# Side-chain recognition between a minibinder and shikimate kinase

Target, shikimate kinase from Rhodococcus jostii: MAPKAVLVGPPGAGKSTIGRRLAQALDLPLFDTDVAVEEEAGRTIAEIFVQEGEPAFRALEEEIVRKAIESHEGIVSLGGGSILSERTRELLKGHTVIYLEISVAEGLKRTGTNTARPLLAGGDPRQKYTELMRKRRPLYRQVASIRIRTDGRSPARVVQQLVAKLAE

Starting minibinder, 80 residues: PNFDAAFYLDPEDPSILRLAYVFERGGERRVKILRFKGGKATLEEIPAAEFPDPPPDARQVEESERIEQIIFYHELFVNN

Predicted complex (target, then binder):
């Protein structure tokens, strides 16, 4: 069994909204791996990060993603950092993977990062988002079967285009 | 949407960035407060009735985006 499509993309790309609407348009279930991590752990992601750290979250995320890709037939939405795992990138080979593209400028706006002030010891959030995008874009492109730009487009328009692309 | 998440600087210490979000446990509304300072995050939970209102300029986030924003802010502000 294989997912109809897997959604990837950075924070602010609209994976949750577009994933829900795409699943509805295709009459398929939606599986959101971030939600599944909280359900499997019995804890919120904030609790996991604070209590055990990011590596523990990434390990759980990687296993949840593997199970979803191997067993779910609908739309699977991955967390933005899931493609940091080489194992996950290997699993995605041969699957239909939709990369929801967003510009740095639009991503800063949608995540509220363009108005955030630098914090002591934390650095400039705008610079951190830009660096995150620079590092992750090659990985999103590596796994993508379909790339769709979301800048300046409504979720409904994006879903319309995706339905057409998935038909052939 | 009947639930907000809000980002704002801590009123008592502006070197701290807060994410506060409302959730329900056992029929009781509660708030989790995630604080980012010095490359670390801490978490506090209090009853919603005891939670001071966020400042008027706090950034509001929809419930459907809460999880992604938590992950994102950890990725940005927590050092390994």
């Amino acid at each position: 069994m294989a997912p109809k499509a897997v959604l990837v993309g950075p924070p602010g790309a609209g994976k949750s909204t577009i994933g829900r609407r795409l699943a509805q348009a295709l009459d398929l279930p939606l599986f959101d791996t971030d939600v599944a991590v909280e359900e499997e752990a019995g804890r919120t992601i904030a609790e996991i990060f604070v209590q055990e750290g990011e590596p523990a979250f990434r390990a759980l995320e990687e296993e949840i993603v593997r199970k979803a890709i191997e067993s779910h037939e609908g739309i699977v939405s991955l967390g933005g950092g899931s493609i940091l795992s080489e194992r996950t990138r290997e699993l995605l080979k041969g699957h239909t993977v939709i990369y929801l593209e967003i510009s740095v400028a639009e991503g800063l706006k949608r995540t509220g990062t363009n108005t955030a002030r630098p914090l002591l010891a934390g650095g400039d959030p705008r610079q951190k988002y830009t660096e995150l995008m620079r590092k992750r874009r090659p990985l999103y492109r590596q796994v993508a079967s379909i790339r769709i730009r979301t800048d300046g487009r409504s979720p409904a328009r994006v879903v319309q285009q995706l339905v057409a692309k998935l038909a052939e | 949407p009947n639930f907000d998440a809000a980002f704002y600087l801590d009123p008592e210490d502006p070197s701290i960035l807060r994410l506060a979000y409302v959730f329900e446990r056992g029929g009781e509304r509660r708030v989790k407060i995630l604080r980012f300072k010095g490359g670390k995050a801490t978490l506090e939970e209090i009853p919603a009735a005891e939670f001071p209102d966020p400042p008027p300029d706090a950034r509001q986030v929809e419930e459907s985006e809460r999880i992604e924003q938590i992950i994102f802010y950890h990725e940005l502000f927590v050092n390994n």

The site on the kinase is assembled from helices and loops. One region combines acidic residues (Asp34, Glu38, Glu47) with a nonpolar patch (Ile45, Ala46, Phe49, Phe57). Another runs from Arg110 through Thr111 and Gly112 into a loop carrying Arg117 and Leu120. The target also presents the basic side chains of Lys15, Arg58 and Arg136, and further nonpolar surface at Pro11, Tyr129 and Leu132. The binder meets this site with its C-terminal helix, the preceding loop and side chains from four strands.

All structures and binding effects described here are computed, not measured. Each trial compares one binder mutation with the parent sequence, meaning the best design up to that point.

## 1. I67R

I67R is predicted to strengthen binding. Ile67, in the binder's helix, lies against target Asp34, Val35, Glu38 and Ile45. Arginine preserves these contacts and adds a salt bridge to Glu38, while binder Tyr21 gains contacts with target Thr44 and Ala46. A hydrocarbon stem with a positive tip probably suits this partly nonpolar, partly acidic surface. The mutation is carried forward.

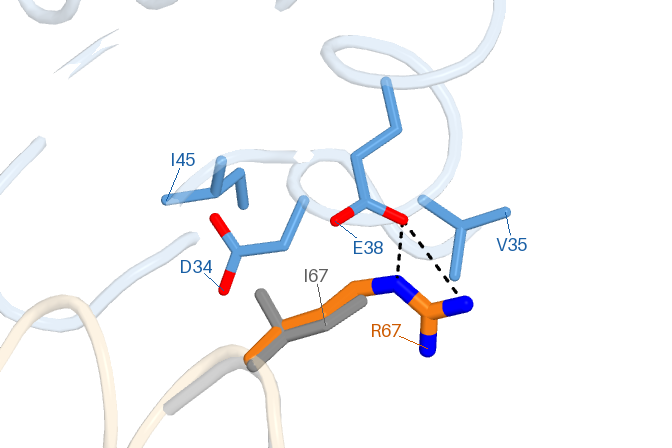
I67R beside target Asp34, Val35, Glu38 and Ile45, with the old side chain gray, the new one orange and target residues blue. Here and below, any dashes link polar atoms that lie close in one sampled model; the text goes by what most predictions agree on, which may be fewer bonds.

## 2. F7L

F7L leaves predicted binding about the same. Phe7, on the binder's first strand, has no consistent partner on the target at this stage, and leucine only grazes target Thr111. Binder Gln69 also comes against that threonine, without evident benefit. The parent sequence keeps Phe7.

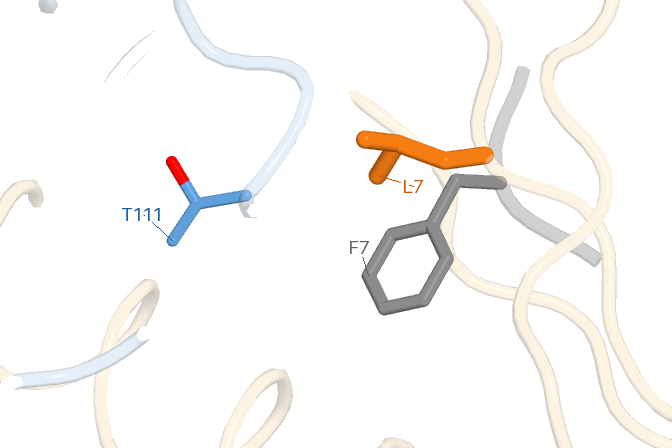
F7L shown with target Thr111.

## 3. R59F

The R59F variant is predicted to bind more tightly. Arg59, in the loop before the binder's helix, contacts target Gly112, whereas phenylalanine extends across Arg110, Thr111 and Gly112. The flat ring plausibly covers this stretch better, and it removes a positive charge from a basic neighborhood. Binder Gln69 gains contact with target Thr111, although binder Tyr21 loses its hydrogen bond to target Thr44. Phe59 joins the parent sequence.

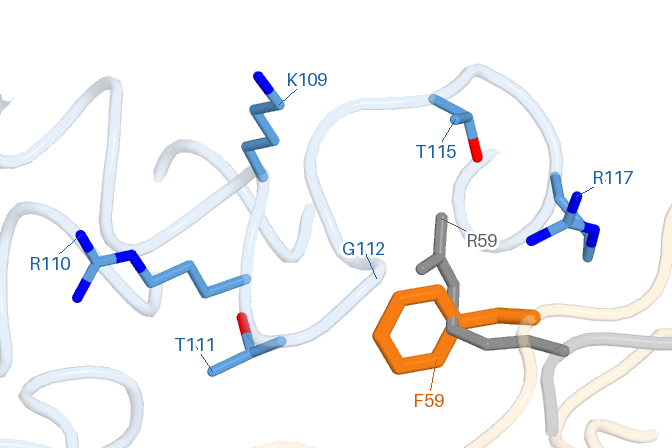
R59F with the target segment from Lys109 to Gly112, plus Thr115 and Arg117.

## 4. Y73L

Y73L is predicted to strengthen binding. In the binder's helix, Tyr73 donates a hydrogen bond to the backbone of target Thr111. Leucine gives this up and only brushes Thr113, so its own contacts do not explain the gain. The smaller side chain may let other residues settle: binder Phe7 now meets target Gly112 and Thr113, and binder Leu17 meets target Arg117, though binder Phe77 leaves target Pro125. Leu73 is retained.

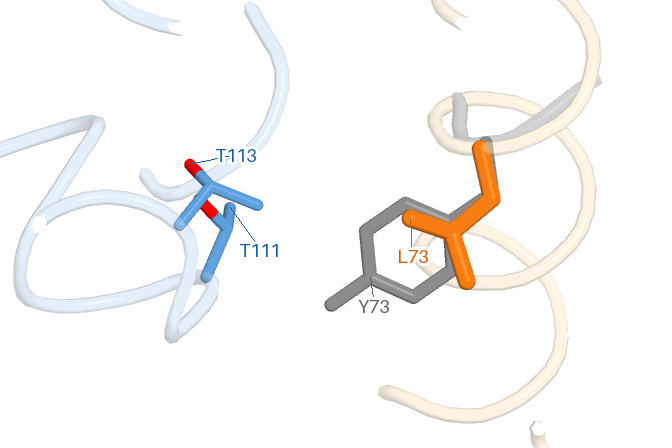
Y73L near target Thr111 and Thr113.

## 5. L9V

With L9V, predicted binding is essentially unchanged. Leu9, on the binder's first strand, rests against target Arg117 and Leu120. The shorter valine scarcely reaches Arg117, and binder Leu17 also loses touch with that residue. These contacts with the target loop appear to contribute little. Leu9 stays.

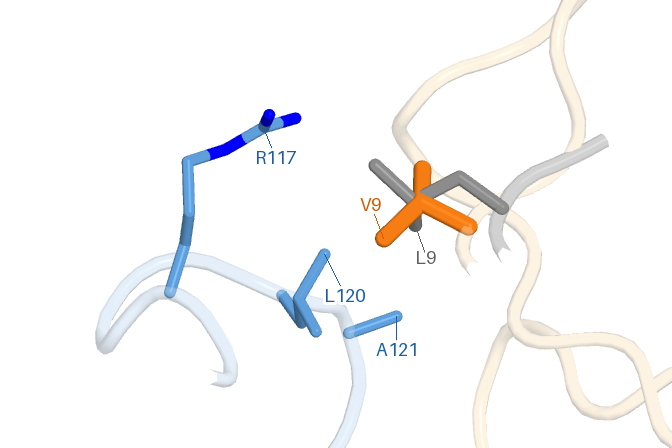
L9V with target Arg117, Leu120 and Ala121.

## 6. S64T

S64T has no appreciable effect on predicted binding. Ser64, early in the binder's helix, hydrogen-bonds to target Thr17 and, through its backbone, to Ser16. Threonine keeps both bonds and adds contact with target Arg20, but the extra methyl group brings no clear advantage. The mutation is not adopted.

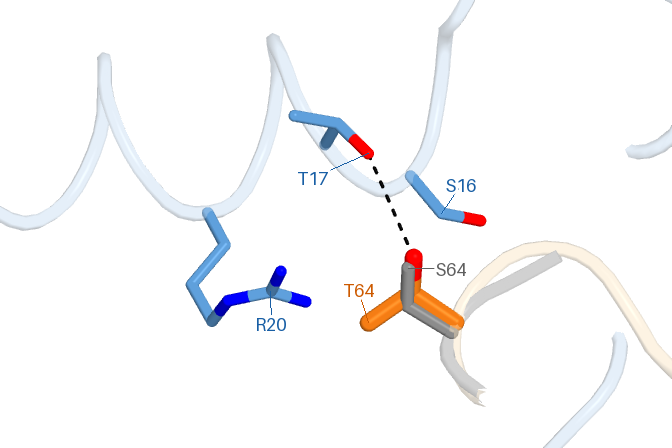
S64T beside target Ser16, Thr17 and Arg20.

## 7. L76I

The L76I variant is predicted to bind about as tightly as the parent sequence. Late in the binder's helix, either isomer lies against target Pro125 and Lys128, although isoleucine lacks leucine's backbone hydrogen bond to Lys128. Nonpolar contact here seems insensitive to where the side chain branches. Leu76 remains.

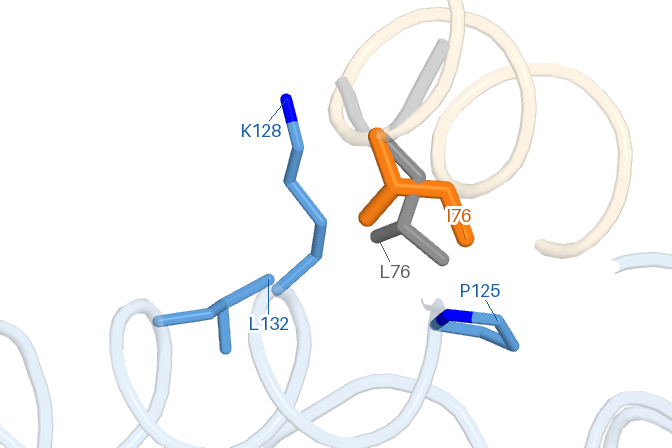
L76I with target Pro125, Lys128 and Leu132.

## 8. F59D

F59D is predicted to weaken binding. The binder loop loses the ring that covers target Thr111 and Gly112. In exchange, binder Asp59 and Asp57 form salt bridges with target Arg117, while binder Leu17 parts from target Arg117 and Pro118. Charge pairing apparently fails to repay the lost packing, perhaps because carboxylates are costly to strip of water. The parent sequence keeps Phe59.

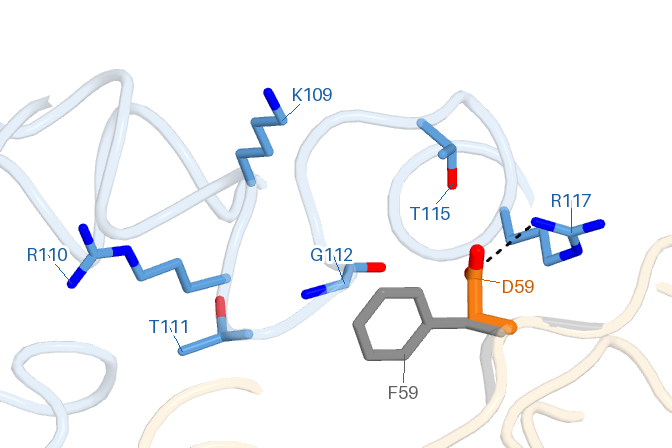
F59D among target Arg110, Thr111, Gly112 and Arg117.

## 9. E65H

Predicted binding holds steady with E65H. Glutamate and histidine each hydrogen-bond to target Thr17 from this position in the binder's helix, which suggests that the negative charge is dispensable. Binder Glu68 loses a hydrogen bond to the backbone of target Gly80 at no evident net cost. Glu65 is kept.

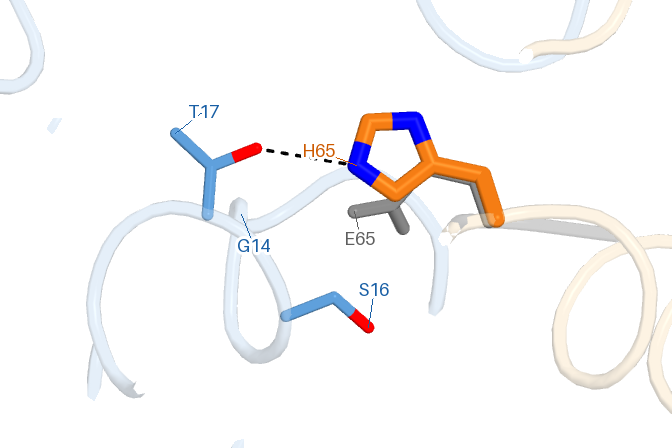
E65H near target Gly14, Ser16 and Thr17.

## 10. S15F

S15F makes little difference to predicted binding. Ser15 sits in a binder loop at the fringe of the interface, in glancing contact with target Leu120 and Ala121. Phenylalanine engages them no more closely despite its size, so the ring probably buries little surface. Ser15 stays.

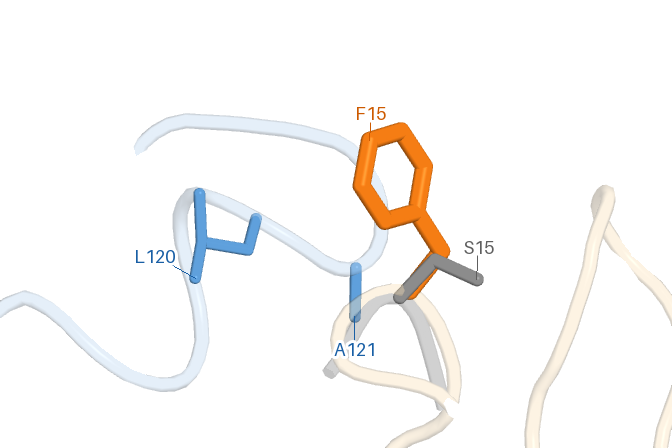
S15F with target Leu120 and Ala121.

## 11. E75K

The E75K variant is predicted to bind more weakly. Glu75, in the binder's helix, forms salt bridges with target Arg58 and Arg136 while lying near the like-charged Glu54. Lysine pairs with Glu54 instead, and binder Leu17 loses contact with target Arg117 and Pro118. A likely cause of the penalty is the arrival of a positive charge near Arg58 and Arg136. The mutation is set aside.

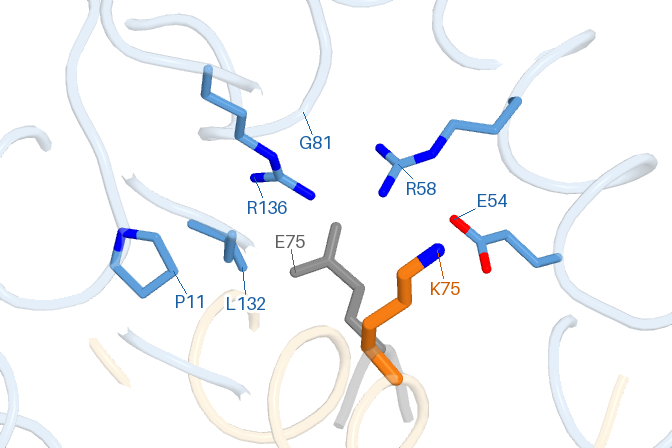
E75K among target Glu54, Arg58, Leu132 and Arg136.

## 12. F7I

F7I is predicted to leave binding much as it is. In the current parent sequence, Phe7 lies against target Gly112 and Thr113, whereas isoleucine makes only marginal contact with Thr111. Binder Leu17 and Asp57 lose contacts with the target loop, and binder Phe77 regains target Pro125. As with leucine in trial 2, the ring seems replaceable, but Phe7 remains.

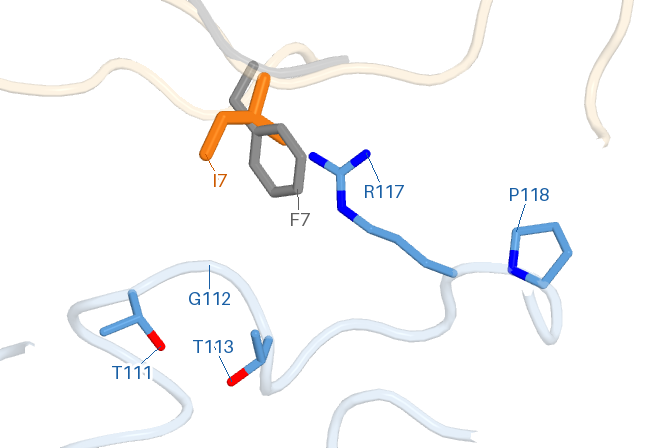
F7I with target Thr111, Gly112, Thr113, Arg117 and Pro118.

## 13. R67I

R67I, which restores the starting residue, is predicted to weaken binding. Isoleucine still contacts target Asp34, Val35, Glu38 and Ile45 but cannot form the salt bridge to Glu38. Some binder contacts with the target loop around Arg117 also lapse. The agreement with trial 1, in a different sequence background, supports a role for the charge pair. Arg67 is kept.

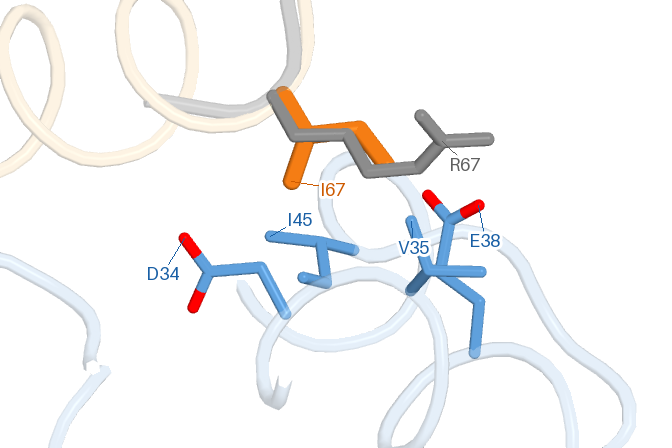
R67I beside target Asp34, Val35, Glu38 and Ile45.

## 14. F72L

F72L produces no clear change in predicted binding. From the binder's helix, Phe72 contacts target Pro11, Thr111, Tyr129 and Leu132, and leucine reaches all but Leu132. Elsewhere, binder Phe77 gains target Pro125 as binder Leu9 and Leu17 shed loop contacts. A smaller hydrophobic group appears adequate here. The parent sequence retains Phe72.

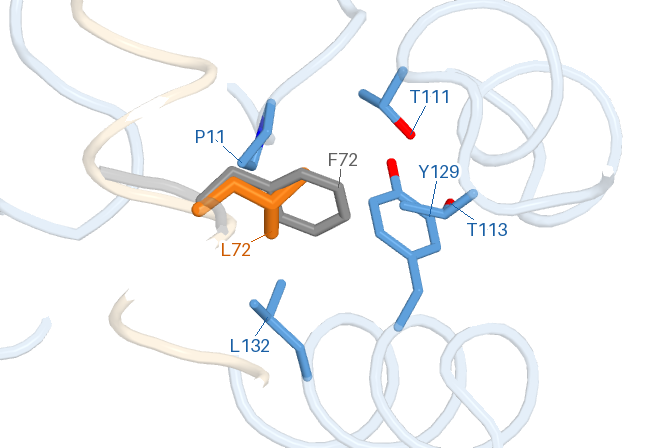
F72L among target Pro11, Thr111, Thr113, Tyr129 and Leu132.

## 15. K32Q

With K32Q, the design is predicted to bind more tightly. Lys32, on the binder's third strand, forms a salt bridge with target Glu47. Glutamine lies against both Thr44 and Glu47 of the target and hydrogen-bonds to each. Binder Arg25 now pairs with Glu47 and binder Phe23 meets Thr44, although binder Leu9 and Leu17 lose some loop contacts. The neutral amide, both donor and acceptor, probably allows a fuller polar network in which Glu47 still has a charged partner. Gln32 is carried forward.

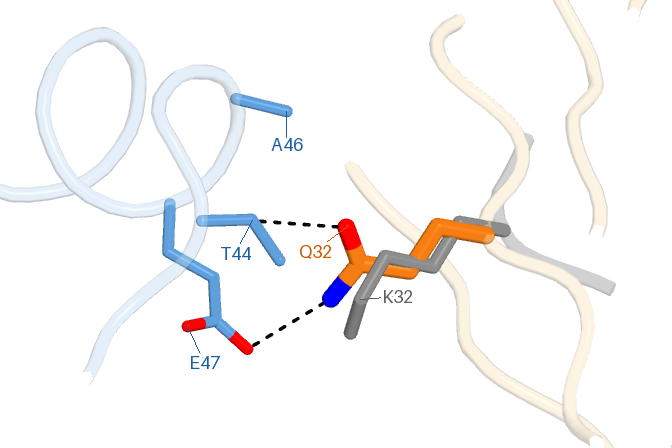
K32Q with target Thr44, Ala46 and Glu47.

## 16. S64V

The S64V variant matches the parent sequence in predicted binding. Valine keeps the backbone hydrogen bond to target Ser16 and touches Arg20, but has no hydroxyl for Thr17. Binder Tyr21 loses its contacts, while binder Leu17 and Ile70 gain target Arg117 and Ile45, respectively. Taken with S64T, this suggests that several small side chains serve equally well. Ser64 stays.

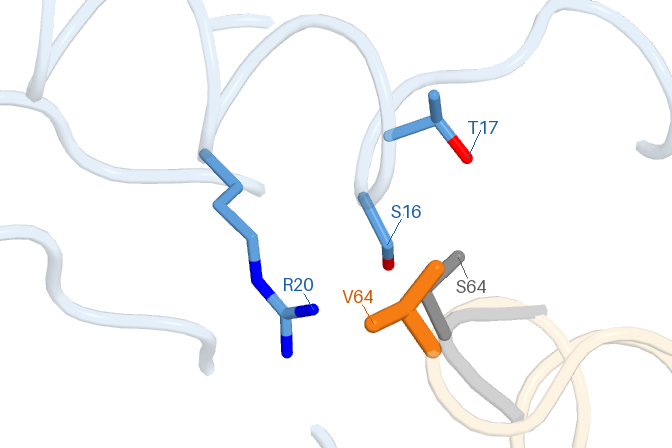
S64V beside target Ser16, Thr17 and Arg20.

## 17. E75W

E75W leaves predicted binding about level. Tryptophan gives up the salt bridges to target Arg58 and Arg136, removes the repulsion with Glu54, and lies against Lys128 and Leu132. Binder Asn79 and Asn80 also reach target Glu54 and Lys128, respectively. The salt bridges thus seem exchangeable for packing, which fits the view that lysine suffers here from its positive charge. Glu75 remains.

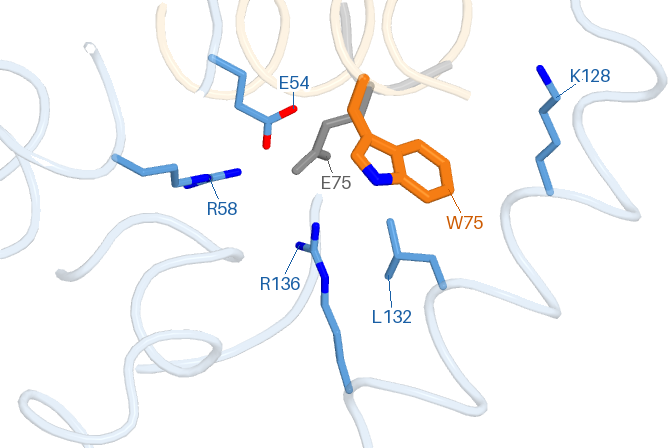
E75W among target Glu54, Arg58, Lys128, Leu132 and Arg136.

## The resulting design

The best design combines K32Q, R59F, I67R and Y73L. It is predicted to bind far more tightly than the starting sequence, and its interface is modelled with confidence.

Final sequence: PNFDAAFYLDPEDPSILRLAYVFERGGERRVQILRFKGGKATLEEIPAAEFPDPPPDAFQVEESERREQIIFLHELFVNN

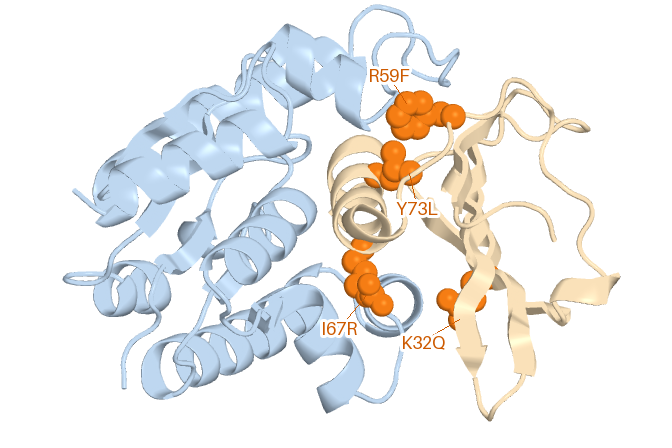
The whole final complex, with the target pale blue, the binder pale orange and the side chains that differ from the start as orange spheres.

## What the target asks of a binder

The predictions favor a helix that matches the site's mixture of charged and nonpolar surface. Binder position 67 does better with arginine than isoleucine, pairing with target Glu38 while still covering Val35 and Ile45. Position 72 accepts phenylalanine or leucine against target Pro11 and Tyr129, and position 73 prefers leucine to tyrosine. Binder Ile71 and His74 cover the patch around target Phe49, and binder Glu68 pairs with target Lys15, although no trial tests these positions.

Outside the helix, the predictions favor an aromatic ring at binder position 59, over target Thr111 and Gly112, and a neutral amide at position 32, bridging target Thr44 and Glu47 with binder Arg25 supplying the countercharge. Binder positions 7, 9, 15, 64, 65 and 76 tolerate the substitutions tried without gaining from them.

The choices to avoid are a charged residue at position 59, where both arginine and aspartate trail phenylalanine, and lysine at position 75, where glutamate or tryptophan serves better. A new salt bridge alone does not ensure tighter predicted binding: it appears to help when it preserves existing packing and suits the surrounding charges.